# Fitting a minibinder to the strands of 8-oxo-dGTP diphosphatase

Exposed β-strands pose a mixed chemical problem. Hydrophobic side chains lie beside carboxylates and backbone groups, and a binder that displaces water from the former must also accommodate the latter. Such a surface on 8-oxo-dGTP diphosphatase from Gammaproteobacteria was the site for a 78-residue helical minibinder.

Target sequence: MSDSTTPTVHVAVGVIKNEQGEIFIAKRLNHQHQGGKWEFPGGKVEQGESVTEALIRELKEECNIAVTDCAPLTVVEHQYRDKRVLLDVWWVLSYTGTARQMEGQEFVWADIAQLDAYQFPDANQPIVDCLMDAQSH

Starting binder: MSEEEKKKSIRKAMKRSAGIGYMKLKFKNVKQAEEFLKMVKEIIEYFEKAEGAEKILAENYREIYERAEKAKKELESQ

Structure prediction before any mutation:
Amino acid sequence: MSDSTTPTVHVAVGVIKNEQGEIFIAKRLNHQHQGGKWEFPGGKVEQGESVTEALIRELKEECNIAVTDCAPLTVVEHQYRDKRVLLDVWWVLSYTGTARQMEGQEFVWADIAQLDAYQFPDANQPIVDCLMDAQSH
Amino acid sequence: MSEEEKKKSIRKAMKRSAGIGYMKLKFKNVKQAEEFLKMVKEIIEYFEKAEGAEKILAENYREIYERAEKAKKELESQ
């Protein structure tokens, strides 16, 4: 009934790892939805754009990096009242530039083993769980 | 093979195939390309049977597969 006519928002999400194996996360601005919680960088896949093209564009805009290689990591679906959000999550395997937040957000390089010390929106928690599970092996 | 063992095998294939680099897809020779394509095909077949969001993961790997086939054909023509 609702599944074929409900719009799905396709979001590219980047998990950026530095040489120390830490993950780049940014704190959402206080006035935003879920303000004060942490998030992975990314953004909406535009019409006519592949998910990797969106990832490249968004990470340049938000983090000042040029992605040079990436790989699929996981996909998370989250149902809101009026839309379905598909988080298409990719490892950023290599990049050039020095990552920093370009949009005024606080950011950190977080140890994967310590990700549970940060608050993430419910939609992002499966990404955190996936990362922490992979690290334990 | 149990479902847990199969899932672990697929995650291992995902990790191994990522070592080539999905944006570059540079293969030393046709044999390496064929081994890569075999791994990716197994990943696709595993996830395409899934319900829900994991089907999208199969679509992501299908795109990688198509690009790798093109790279293999370029090697074969050299």

All structures and effects on binding were computed, and none was tested experimentally. Each mutant was made from the working design, the best one up to that point, and only improvements were carried forward.

## The binder's loop and third helix

M23E replaced a loop methionine that lay against target I56, T68, D69 and C70 and made a backbone hydrogen bond to D69. Predicted affinity decreased relative to the starting design. The glutamate only grazed target T52, I56 and T68, probably because a carboxylate is costly to bury, especially beside an aspartate.

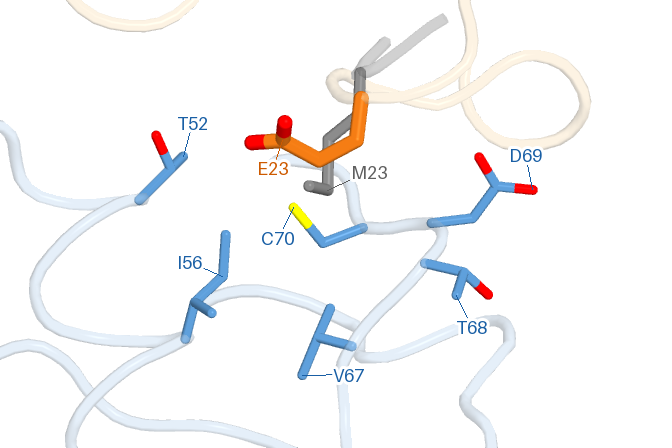
M23E near target T52, I56 and V67 to C70, with the old side chain gray, the new one orange and target residues blue. Here and below, any dashes link polar atoms that lie close in one sampled model; the discussion ignores those that don't recur across predictions.

M23H put a polar ring in place of the same methionine, and was predicted to reduce affinity. Histidine touched only target D69, and binder Y22 lost target A71 and P72. The rigid ring may have fitted poorly enough to displace its neighbor.

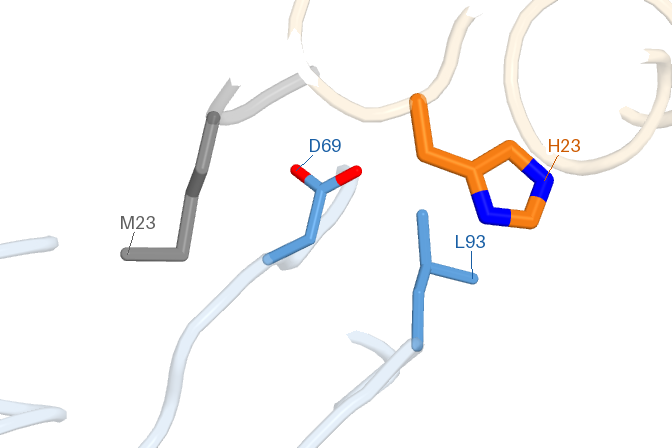
M23H near target D69 and L93, with the old binder laid onto the new pose.

In helix 3, binder A53 touched target V75 and V76. Adding A53W was expected to make binding weaker. Tryptophan kept V75 but exchanged V76 for E77, suggesting little room for so large a ring between helix and strand.

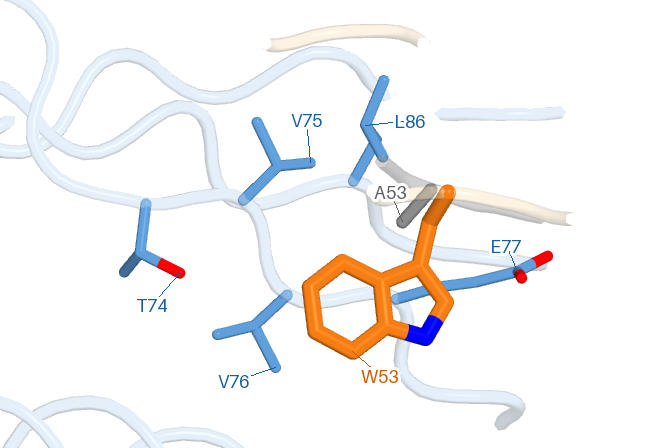
A53W beside target T74 to E77 and L86.

Back in the loop, Y22R replaced a tyrosine that covered target C70, A71 and P72 and made a backbone hydrogen bond to D69. If tested, this mutant would be expected to fall far behind the working design. It could not be placed reliably on the target, plausibly because a flexible, charged side chain was a poor substitute for a ring on this nonpolar patch.

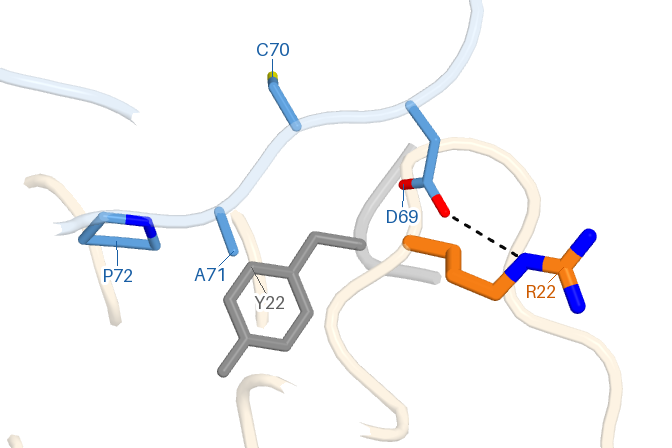
Y22R with target D69, C70, A71 and P72.

Y22F removed only the hydroxyl from that tyrosine, and it stabilized the modeled complex. Phenylalanine kept the bond to target D69 and the packing on A71 and P72, reached W90, and formed a main-chain hydrogen bond with C70. Binder K24 also engaged target T68 and D69, although helix 3 lost some contacts. Without a hydroxyl to solvate, the ring probably settled more easily. F22 was kept.

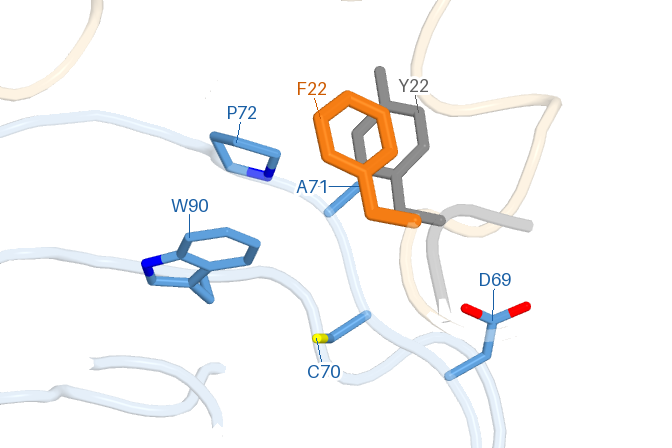
Y22F against target D69 to P72 and W90.

A18S+F22D changed that ring, seated on target A71, P72 and W90, along with a helix 1 alanine that skimmed target A71 and L93. Computed affinity decreased sharply. S18 remained peripheral, while D22 touched only target D69. Replacing the ring with an acid beside another acid was the likelier cause, though the changes were not separated.

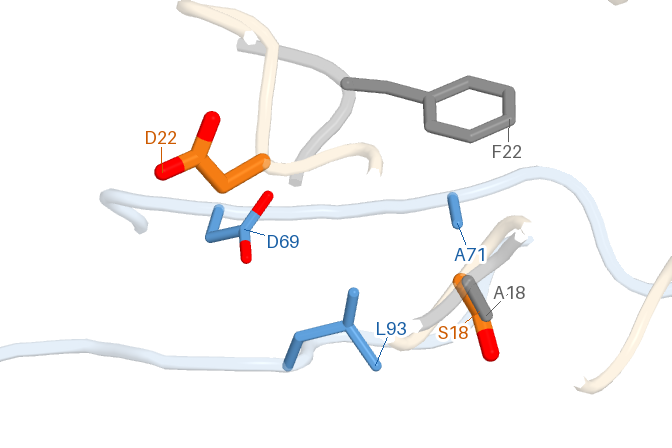
A18S+F22D near target D69, A71 and L93, with the old binder laid onto the new pose.

A53T+I56L altered helix 3, where binder A53 now touched target E77 and L86, and binder I56 touched L86. The pair reduced predicted affinity. T53 hydrogen-bonded to the backbone of target V75 and L56 reached that valine too, but the binder shifted and F22 lost target W90 and its bond with C70. The helix seemed to gain at the loop's expense.

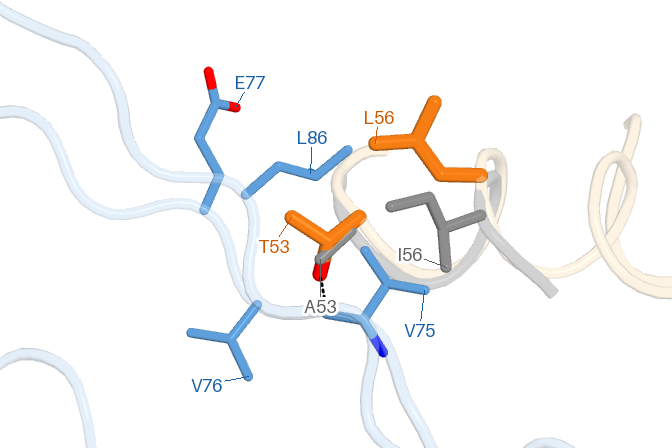
A53T+I56L near target V75 to E77 and L86, with the old binder laid onto the new pose.

## The loop along target T68 to P72

Binder M23 now lay against target I56 and V67 to C70. Introducing M23L was expected to make binding tighter. Leucine gave up target I56 and V67, gained T52, and kept the rest, including the backbone bond to D69. Being similarly hydrophobic but less flexible, it may have cost less to hold in place. L23 joined the working design.

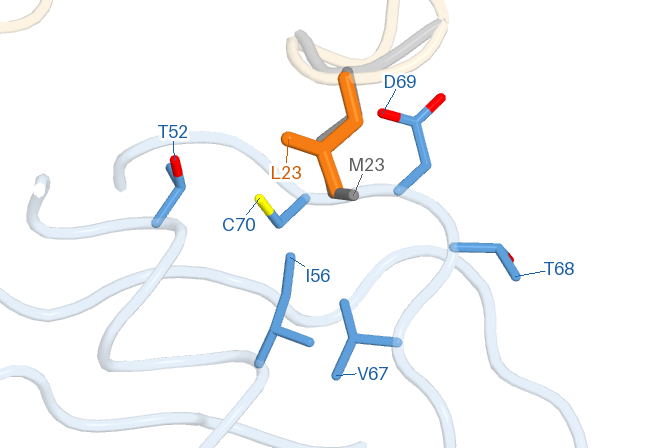
M23L among target T52, I56 and V67 to C70.

L23V shortened the side chain that spanned target T52 and T68 to C70. In a test, it would be expected to trail the working design by a wide margin. Valine reached neither T52 nor C70, and binder F22 lost target W90 and its bond with C70. Length and branching apparently mattered as well as hydrophobicity.

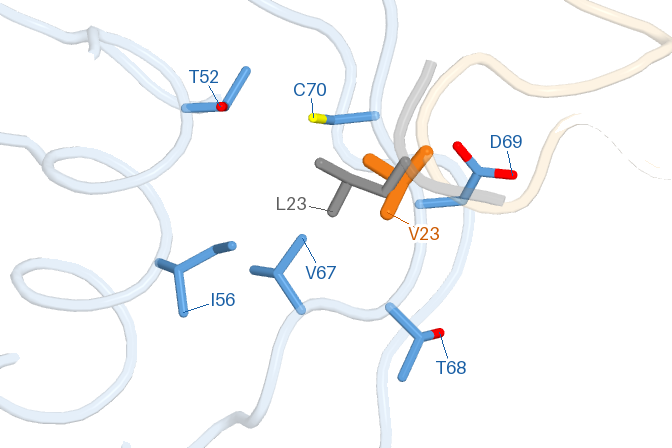
L23V among target T52, I56 and V67 to C70.

F22Y returned the hydroxyl to the ring resting on target A71, P72 and W90. This strongly destabilized the modeled complex. Tyrosine lost W90 and the main-chain bond with C70, reversing the earlier gains and supporting the inference that the hydroxyl hindered seating.

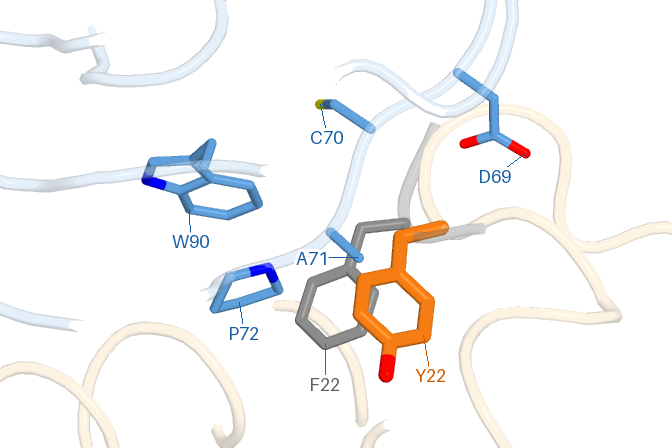
F22Y against target D69 to P72 and W90.

G21N added a side chain where glycine had only brushed target D69, C70 and L93. Predicted affinity increased over the working design. Asparagine hydrogen-bonded to the backbone of target T68 and leaned on D69, while binder R11 gained a bond to the backbone of target L73. These gains, with added helix 3 packing, apparently outweighed the loss of F22's W90 contact and C70 bond and of L23's bond to D69. N21 was retained.

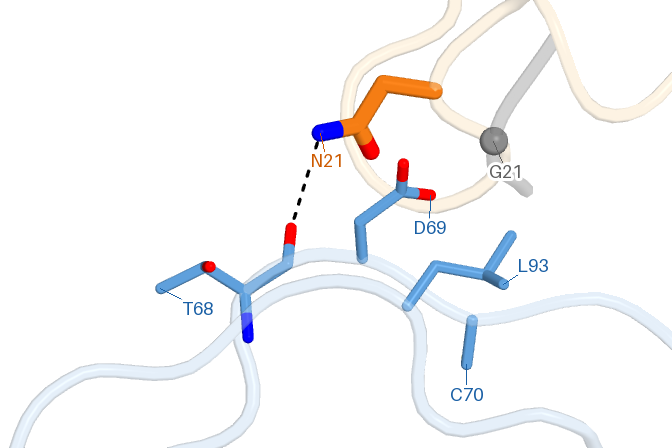
G21N beside target T68, D69, C70 and L93.

## Helix 3 at target D88 and W90

Binder N60 hydrogen-bonded to target D88 and rested on W90. The N60L substitution was predicted to reduce affinity. Leucine made only glancing contacts, and the loop loosened at target D69. A hydrocarbon cannot donate a hydrogen bond, so leaving D88 without its partner was a likely cost.

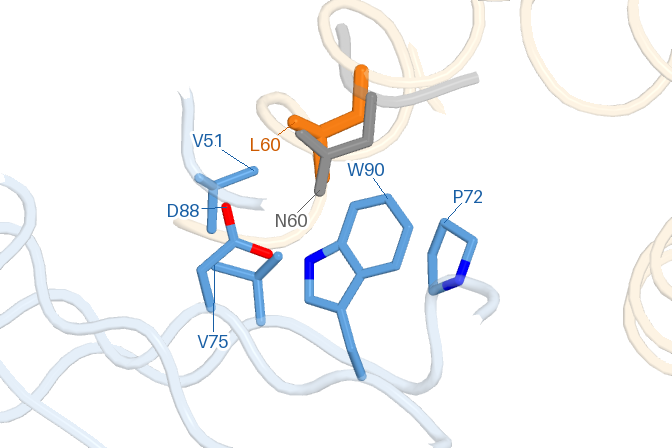
N60L near target V51, P72, V75, D88 and W90.

K38E+N60H changed the same asparagine and a helix 2 lysine that had no lasting target contact. Together they were expected to tighten binding, and both were kept. Histidine preserved the bond to target D88 and packed against both D88 and W90, while E38 stayed out of the interface. A ring that also hydrogen-bonds plausibly suited this site, but a contribution from the charge reversal could not be excluded.

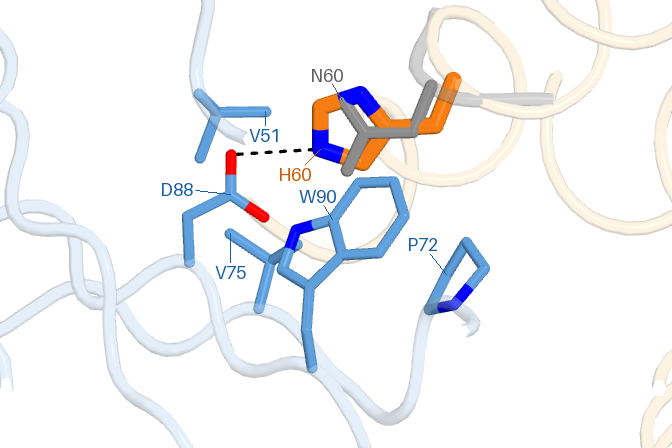
N60H near target V51, P72, V75, D88 and W90.

## The start of the loop and helix 1

I20V trimmed a loop residue that scarcely reached target D69. This mutant was predicted to come out far behind the working design. Valine skimmed target C70 and A71, and the binder shifted: F22 regained target W90, but R11 lost its bond to target L73, and binder A53 and I56 left target V75. The slight contacts at position 20 did not explain so large an effect.

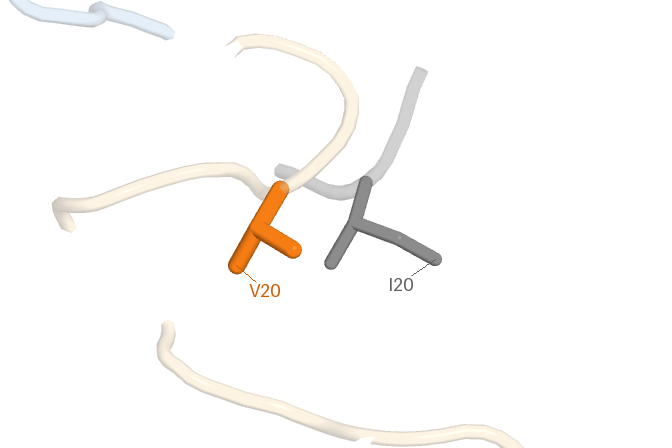
I20V, with no target residue close enough to be drawn.

N21H replaced the asparagine that bonded to the backbone of target T68 and touched D69. The modeled complex was greatly destabilized. Yet histidine kept those interactions and added a hydrogen bond to D69, as did the backbone at binder F22 and L23. Binder A53 lost target V75, but the contacts offered no clear explanation, a reminder that extra hydrogen bonds need not improve a design.

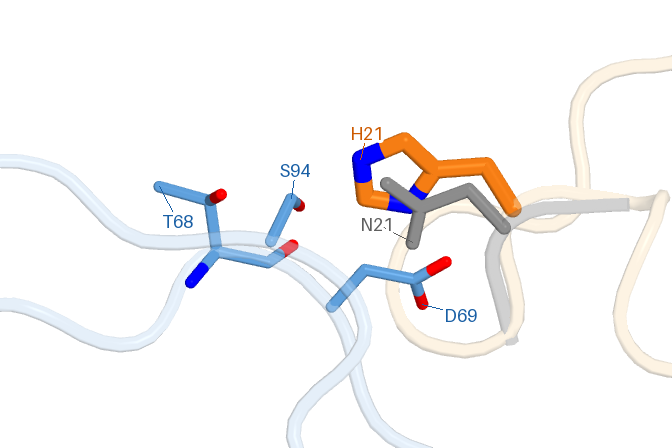
N21H beside target T68, D69 and S94.

In helix 1, R11M replaced the arginine bonded to the backbone of target L73. Computed affinity fell steeply. Methionine only brushed target T74 and C130, and the binder moved, with helix 3 losing contacts at target T74 and V75. The arginine's hydrogen bond had probably helped to fix the binder's orientation.

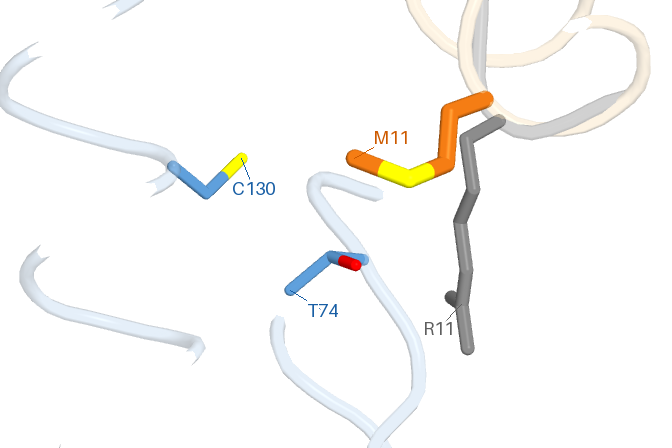
R11M near target T74 and C130, with the old binder laid onto the new pose.

R11P+F22Y changed that arginine together with the phenylalanine on target A71 and P72. The pair greatly reduced predicted affinity. Proline made no persistent contact, and helix 3 again lost packing at target T74 and V75, even though Y22 reached target W90 and bonded with the C70 backbone. Proline cannot replace arginine's hydrogen bond and tends to disrupt helices, and tyrosine had already fared poorly, so either change could have contributed.

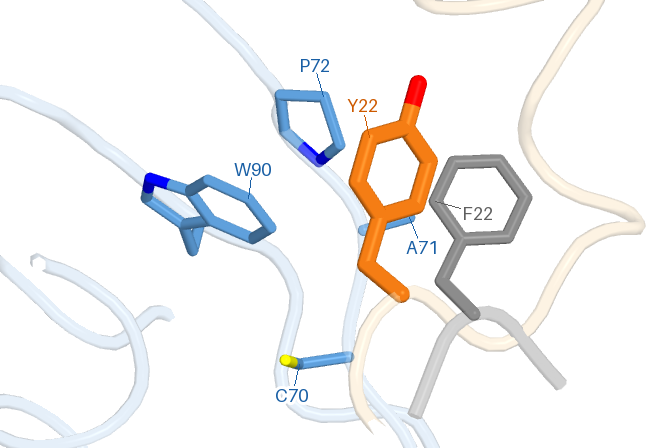
F22Y against target C70, A71, P72 and W90.

## The interface as a whole

The best design carried G21N+Y22F+M23L+K38E+N60H. It was predicted to bind far better than the starting binder, with a confidently modeled interface.

Final binder: MSEEEKKKSIRKAMKRSAGINFLKLKFKNVKQAEEFLEMVKEIIEYFEKAEGAEKILAEHYREIYERAEKAKKELESQ

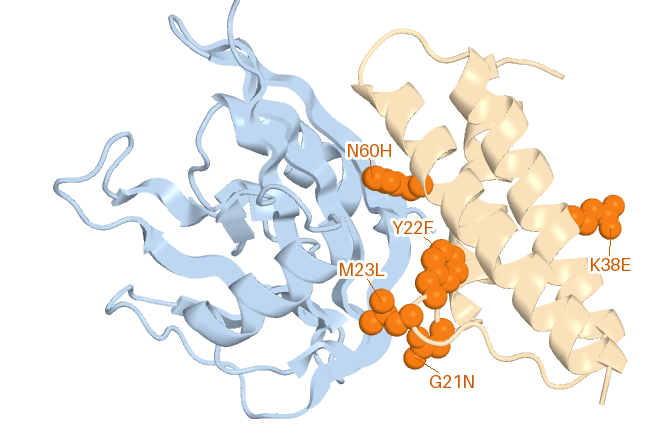
The final complex, with the target pale blue, the binder pale orange and side chains that differ from the start as orange spheres.

The predictions favored closely fitted hydrophobic side chains in the binder's loop: phenylalanine at 22 over target A71 and P72, and leucine at 23 against target T68 and C70. Helix 3 extended the nonpolar surface, with a small A53 joining I56 and L57 around target V75, and Y61 and I64 on target P72. Around this core they favored hydrogen-bond donors, namely arginine at 11 and asparagine at 21 for the target backbone at L73 and T68, and histidine at 60, tried only alongside E38, for target D88.

They disfavored charge or a hydroxyl at 22, polar or shorter side chains at 23, tryptophan at 53, and nonpolar replacements at 11 or 60. Valine at 20 and histidine at 21 were also strongly disfavored, for less evident reasons. Several mutants gained local contacts and still fell behind, so each change had to be judged by how the whole binder sat on the target.